Side-chain chemistry of a minibinder for a bacterial GCN5 N-acetyltransferase

The site on this bacterial GCN5 N-acetyltransferase poses a mixed chemical problem. An N-terminal strand offers backbone hydrogen-bonding groups and aromatic side chains, while the nearby helices set aliphatic surface among acidic and basic residues. A binder must cover the nonpolar parts while accommodating the charges. All structures and binding effects described here are computational inferences rather than observations.

Target sequence: MNFVFPHPLDTPRLRLRTFREEDAAPLFAMMSDPEVMRYWNTPPWTTPAQAREAILRDSQALADGEYLNLAIERREDGQLLGSCILFHFEKGSRRAELGYCLARAAQGRGYMGEALRRLLAFAFDEIDLNRLEAEIDPRNRPSAASLERLGFRQEGLLAQRWIVSGEVSDSALYGLLAEHWRNR

Starting binder sequence: RERLEIVEVRLPEEIKELVRENPDYSLFARLRAEAKFPGDDDFEEADVFVNAYYYEGEVRALAFALR

Backbone model:
């Protein structure tokens, strides 16, 4: 019998924690919202079963050390606000990629910056990564601004990286080094 | 490898106690446990993956069987 106890990551207003069954409905509401999914490389979800399947898949992946997808919970009322993820670990290079998403009603209130600063502290200070990467659609200006405020810099542009439902889009590549995180 | 849906799992008491002792955490485990599959009236023993946690005074779990 193998088991894992991932500890939550707390901020003044937020708790970053593993997903639970009770998150399925609000997660589906978020991931089925076309405005939330506007710049994603997959279409919005269409069935509630997709949320439960994702929660189980994410739980297994975390237990196997593959990736870490966290629910962003508001501590005051327990509401699910979004998610953030560390994935594509390259252990030899101490590198990973991050992603994130907020429900529409949670946007514009500083929650994403607060959550990601805690996730960066975990990544750089607790598990000793050297480099984090993020890939975004360059048309996603709010996401670019959030990364830049955290100290990420754009390092490249990959032309026509995605074709989703016949629509072509570029990717902007962002990077952040542990040295720059620590000297911020 | 295919994840098979289950509607209920009977967690061993030692697992439930561990979850109660750590109410802020989730426990992820692979174990043999009695599981109820959709459409069945009875539990049967299966290899399961569980995400077990403390919620509103109770130990809860989300689980699937492995094939």
């Amino acid at each position: 019998m193998n088991f894992v106890f991932p500890h939550p990551l707390d901020t003044p207003r937020l708790r970053l924690r593993t997903f639970r069954e009770e998150d399925a409905a609000p997660l589906f509401a978020m991931m089925s919202d076309p405005e939330v999914m506007r710049y994603w490389n997959t279409p919005p979800w269409t069935t509630p079963a997709q949320a439960r399947e994702a929660i189980l898949r994410d739980s297994q992946a975390l237990a196997d050390g593959e990736y870490l997808n966290l629910a962003i919970e508001r501590r005051e009322d327990g509401q699910l606000l979004g998610s953030c993820i560390l994935f594509h670990f390259e252990k030899g290079s101490r590198r990973a990629e991050l992603g994130y998403c907020l429900a529409r009603a949670a946007q514009g209130r500083g929650y994403m910056g607060e959550a990601l600063r805690r996730l960066l502290a975990f990544a750089f200070d607790e598990i000793d990564l050297n480099r984090l990467e993020a890939e975004i659609d360059p048309r996603n200006r709010p996401s670019a601004a959030s990364l830049e405020r955290l100290g990420f810099r754009q390092e490249g542009l990959l032309a026509q990286r995605w074709i989703v439902s016949g629509e072509v889009s570029d990717s902007a590549l962002y990077g952040l080094l542990a040295e720059h995180w620590r000297n911020r | 490898r295919e994840r098979l849906e289950i509607v209920e799992v009977r967690l061993p008491e030692e697992i439930k106690e561990l979850v109660r002792e750590n109410p802020d955490y989730s426990l992820f485990a692979r174990l043999r446990a009695e599981a109820k599959f959709p459409g069945d009236d009875d539990f049967e023993e299966a290899d399961v993956f569980v995400n077990a946690y403390y919620y509103e005074g109770e130990v809860r779990a989300l689980a699937f069987a492995l094939r």

The 67-residue binder faces the site mainly with three β-strands. Each design introduces mutations into the incumbent, the best binder so far, and is compared with it.

Design 1. Applied to the starting binder, F49Y with N51A is predicted to be highly detrimental to binding. In the incumbent, Phe49 rests against the target's Ser59, Gln60 and Ala63, while Asn51 hydrogen-bonds to the target's Ser59 and Phe19 backbone. The variant cannot be placed reliably on the target. Alanine cannot make those side-chain bonds, and tyrosine adds a hydroxyl that may not fit, so either could be responsible. The starting binder remains the incumbent.

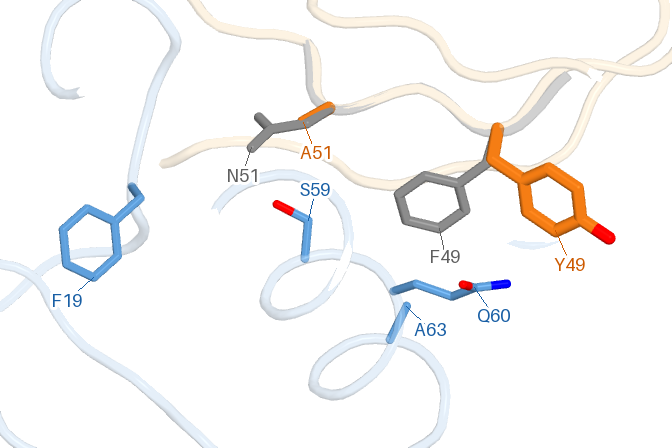
F49Y and N51A overlaid on the earlier pose near target Phe19, Ser59, Gln60 and Ala63, with old side chains gray, new ones orange and target residues blue. Dashes in these pictures mark polar contacts in a single prediction; some don't hold up in repeat predictions, and the text doesn't count them.

Design 2. For the L27R, L62V variant, the predicted strength of binding shrinks. The binder's Leu27 lies against the target's Phe3 and Phe5, and its Leu62 against the target's Glu21, Arg52, Ile55 and Leu56. No dependable binding geometry emerges after mutation. A charge beside aromatic rings may be costly, or the shorter valine may leave a gap. Neither mutation is kept.

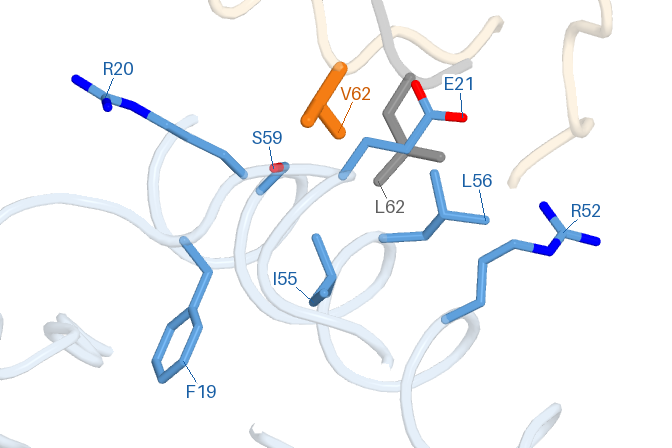
L62V near target Arg20, Glu21, Arg52, Ile55 and Leu56.

Design 3. The pair L27I and L62M pushes modelled binding upward. Ile27 only grazes the target's Phe3 and Val4, whereas Met62 keeps the leucine's partners and also reaches the target's Arg20. A longer, flexible side chain plausibly suits this patch of aliphatic residues and charged side-chain stems, although neither mutation is tested alone. This design becomes the incumbent.

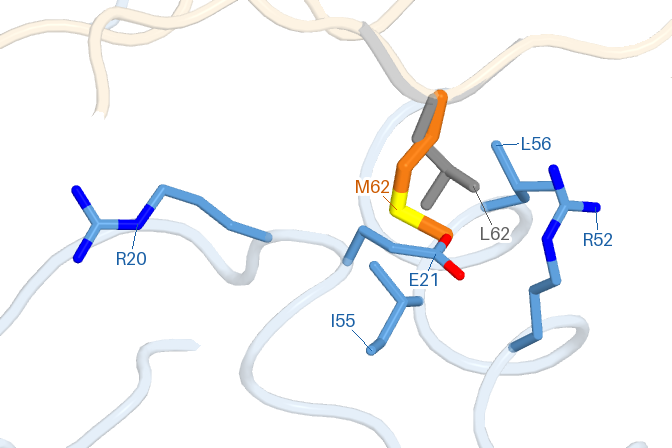
L62M near target Arg20, Glu21, Arg52, Ile55 and Leu56.

Design 4. Under Y53K and Y55F, the computed affinity moves sharply downward. Both binder tyrosines lie on the target's Arg20 and Glu22, and Tyr53 also hydrogen-bonds to Glu22 and the Glu21 backbone. The variant has no well-defined pose. Although lysine might seem suited to nearby glutamates, the pair removes one ring and both hydroxyls, which probably matters more. The incumbent stands.

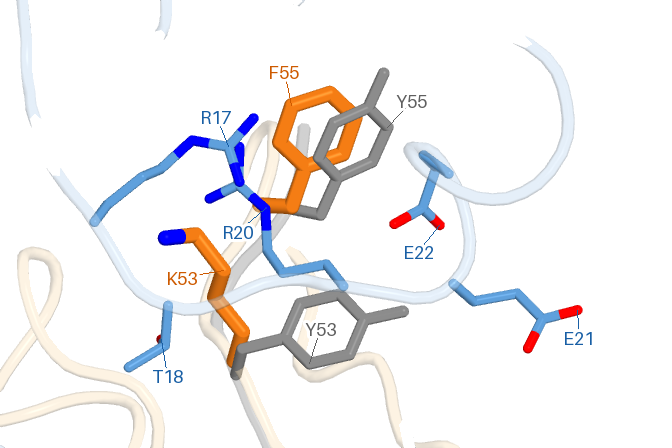
Y53K and Y55F overlaid on the earlier pose near target Arg20, Glu21 and Glu22.

Design 5. Applied to the incumbent, A63G is predicted to be beneficial for binding. The binder's Ala63, in the fourth strand, only brushes the target's Arg52 and Leu56, and glycine keeps just the faint Leu56 contact. Elsewhere, the binder's Glu5 settles against Leu56 while Met62 loses Arg52. Removing the methyl group may let neighbouring residues seat differently, but the contacts give no firm explanation. A63G is carried forward.

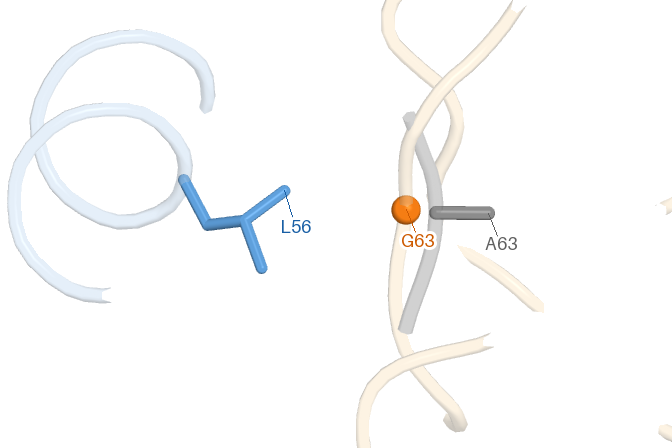
A63G beside target Leu56.

Design 6. For the R3A variant, the expected strength of binding falls. The binder's Arg3, in its N-terminal segment, forms a salt bridge with the target's Glu53, hydrogen-bonds to Gln60 and lies against Arg57. Alanine maintains no contact. The arginine's polar interactions and reach apparently outweigh any repulsion from the like charge of Arg57, and it is retained.

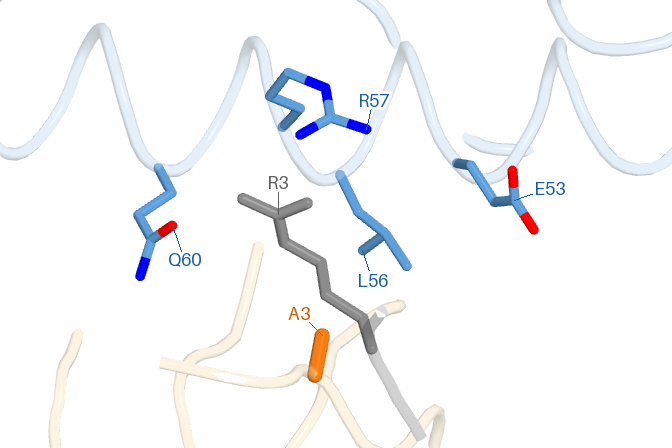
R3A near target Glu53, Leu56, Arg57 and Gln60.

Design 7. Together, Y53L and Y55H push predicted binding steeply downward. In the incumbent, both tyrosines contact the target's Glu22, with Tyr53 also covering Arg20 and supplying hydrogen bonds. Again the variant finds no reliable placement. Leucine has no polar group, and histidine has less reach than tyrosine. Tyr53 is the likelier source of the loss, given its richer interactions, but it is never changed alone. Both tyrosines stay.

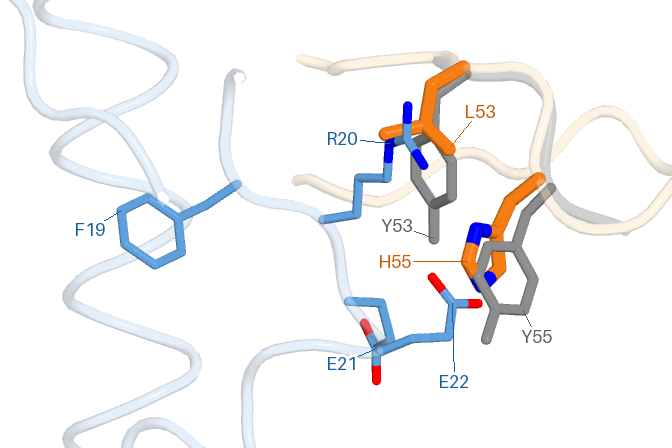
Y53L and Y55H overlaid on the earlier pose near target Phe19, Arg20, Glu21 and Glu22.

Design 8. Under R60K and G63Y, the modelled affinity moves downward. Lys60 preserves the arginine's salt bridge to the target's Glu22, while Tyr63 gives up the glycine's light touch on Leu56. The binder's Arg3, Ile15 and Asn22 gain contacts, but its Phe49 and Asn51 no longer pack against the target's Ser59. Bulk at position 63 may disturb the seating of the sheet, though a cost from lysine cannot be excluded. The incumbent is unchanged.

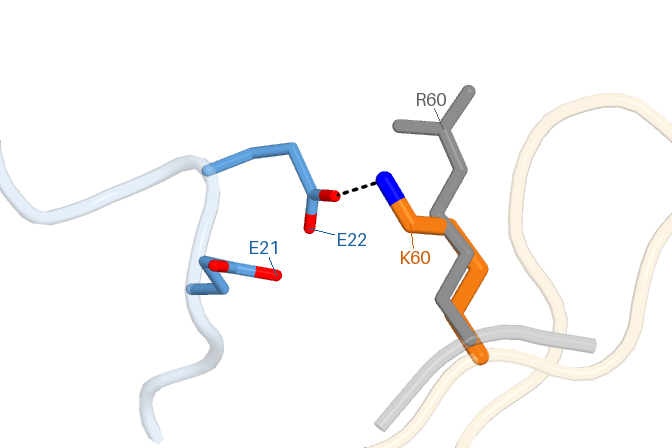
R60K near target Glu21 and Glu22.

Design 9. Applied together, L18A and Y25A are predicted to benefit binding. Helical position 18 has no lasting target contact before or after mutation. In the loop preceding the second strand, Tyr25 touches the target's Phe5, Pro6 and His7, whereas Ala25 touches only Pro6. The binder's Ser26 and Phe28 now form backbone hydrogen bonds with the target's Phe5 and Phe3, respectively, and Phe28 also packs against Phe3. Reduced bulk may allow the two strands to pair more closely. Both mutations enter the incumbent.

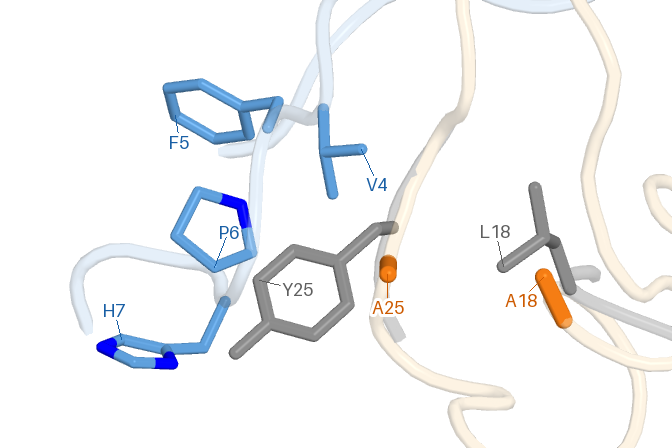
Y25A and L18A with target Val4, Phe5, Pro6 and His7.

Design 10. For the A25V, F28L variant, the computed strength of binding stays about the same. Val25 touches the target's His7 instead of Pro6. Leu28 keeps the phenylalanine's contacts with the target's Ser59, Leu62 and Ala63 but loses Phe3 and Thr18, and the backbone bonds of binder residues 26 and 28 disappear. The contacts do not explain why these losses cost so little, although the remaining hydrophobic packing may suffice. Neither mutation is adopted.

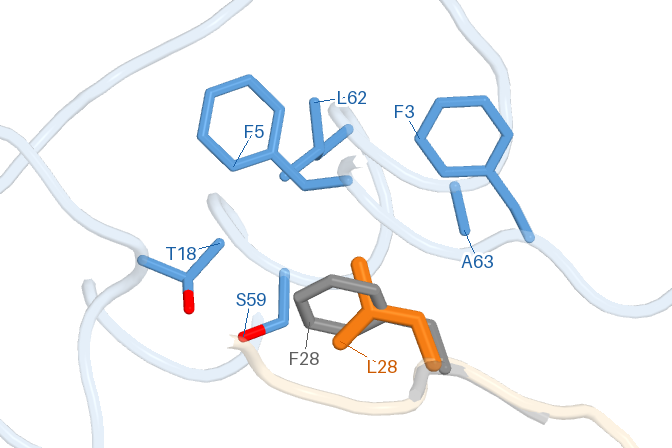
F28L near target Phe3, Phe5, Thr18, Ser59, Leu62 and Ala63.

Design 11. On its own, F28W pushes expected binding far downward. The binder's Phe28 sits between the target's N-terminal strand and the helix bearing Ser59, Leu62 and Ala63. With tryptophan, the complex cannot be modelled with confidence. Since the smaller leucine is tolerated in design 10, the indole is probably too large for this space. Phe28 is retained.

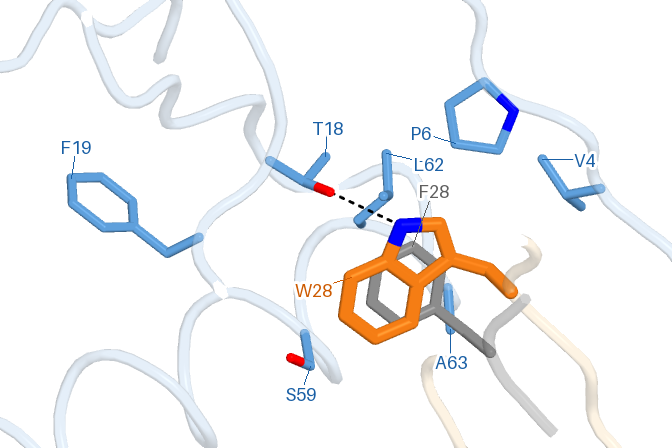
F28W near target Val4, Pro6, Thr18, Ser59, Leu62 and Ala63.

Design 12. Under I27F, the predicted affinity hardly moves. Ile27 lies against the target's Val4, and phenylalanine extends that contact to Met1. The binder's Ile15 also reaches Met1, and Phe28 gains a backbone bond with the target's Asn2. The chain end may be too mobile for these additions to count for much. The incumbent keeps Ile27.

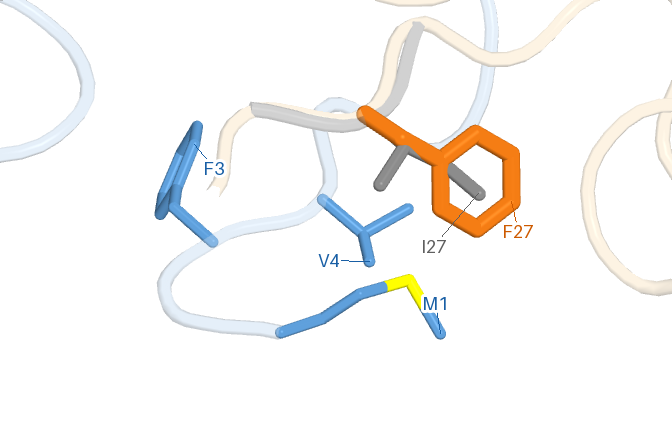
I27F near target Met1, Phe3 and Val4.

Design 13. Applied to the incumbent, R3S with L66D is predicted to be detrimental to binding. Serine loses the arginine's interactions with the target's Glu53, Arg57 and Gln60, while binder position 66 stays clear of the target as either residue. The binder's Glu5 no longer lies near the like-charged target Glu53, but any relief appears insufficient. The loss of Arg3 is the likely cause, as in design 6, and the pair is discarded.

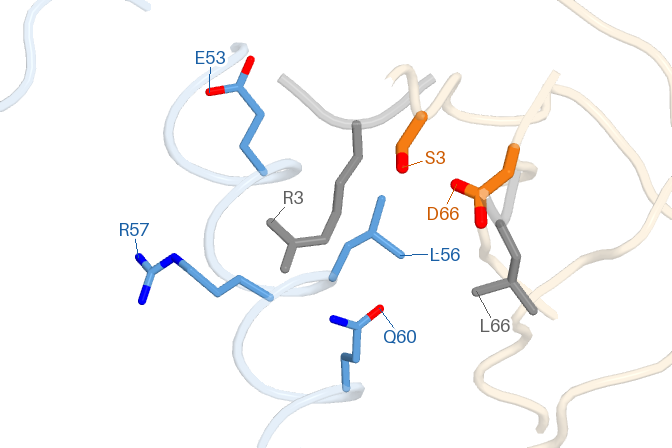
R3S and L66D with target Glu53, Leu56, Arg57 and Gln60.

Design 14. For the R3S, I6V variant, the modelled strength of binding declines. Ser3 again holds no contact, and Val6 merely skims the target's Arg52, where Ile6 has no persistent partner. Serine recurs here with a different companion and the same outcome, which supports the inference that position 3 needs more reach or charge than a small residue provides. The incumbent stands.

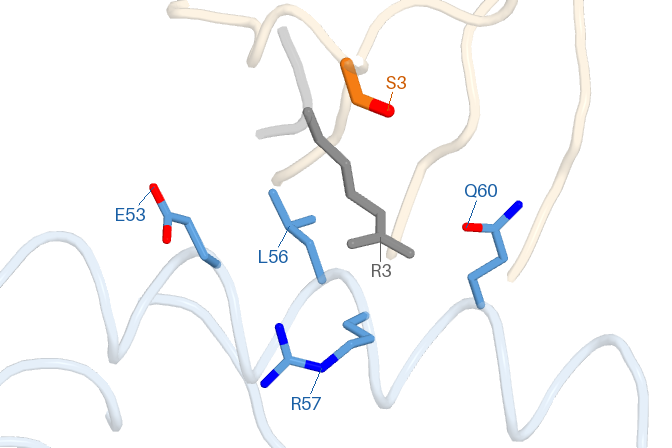
R3S near target Glu53, Leu56, Arg57 and Gln60.

Design 15. Combining I27F with F64R pushes computed binding downward. Phe27 again touches the target's Met1 and Val4. Phe64 covers the target's Leu56 and Gln60, whereas Arg64 keeps Leu56 and hydrogen-bonds to Gln60. The binder's Ile6 gains packing on that helix, but Arg3 loses both Arg57 and its own bond to Gln60. Because I27F alone is neutral, F64R is the probable cause, perhaps by displacing Arg3 and covering the helix less well than a ring. The pair is not kept.

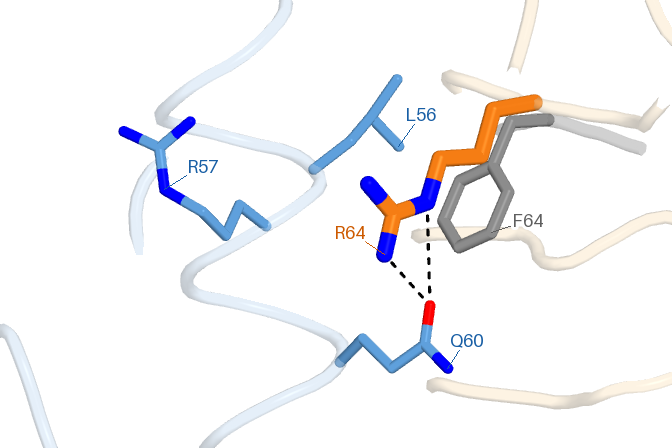
F64R near target Leu56, Arg57 and Gln60.

The best binder overall is design 9, which carries L18A, Y25A, L27I, L62M and A63G. Its interface is modelled with confidence, and it is predicted to bind far better than the starting binder.

Final binder sequence: RERLEIVEVRLPEEIKEAVRENPDASIFARLRAEAKFPGDDDFEEADVFVNAYYYEGEVRAMGFALR

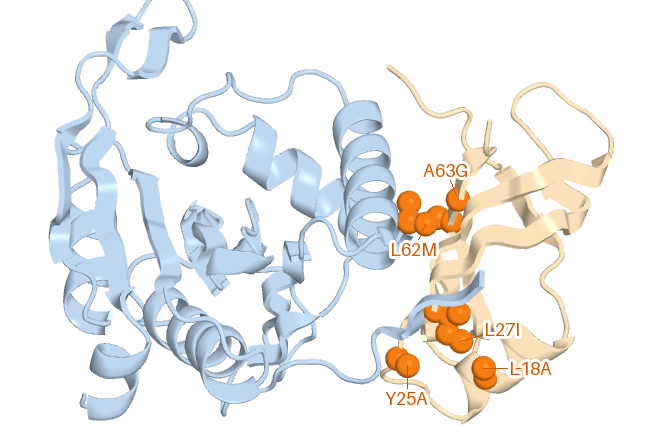
The final complex, with the target pale blue, the binder pale orange and side chains that differ from the start as orange spheres.

For this target, the predictions favor a hydrophobic centre bordered by specific polar partners. On the binder, position 28 suits phenylalanine, with leucine apparently tolerated, and Phe49, Met62 and Phe64 cover the target helix around Leu56 and Gln60. Asn51 and Tyr53 supply hydrogen bonds to the target's Phe19 to Glu22 stretch, supported by Tyr55 and a positive charge at binder position 60. Arginine is favored at position 3, where it can reach the target's Glu53 and Gln60. Glycine is preferred at 63, the alanine pair at 18 and 25 accompanies backbone pairing with the target's strand, and position 27 accepts isoleucine or phenylalanine.

The predictions argue against tryptophan at binder position 28, small residues at 3 and probably arginine at 64. They also disfavor replacing Phe49 and Asn51 together, the two tyrosines together, or introducing Arg27 with Val62 or Lys60 with Tyr63, although the individual contributions within these pairs remain unresolved.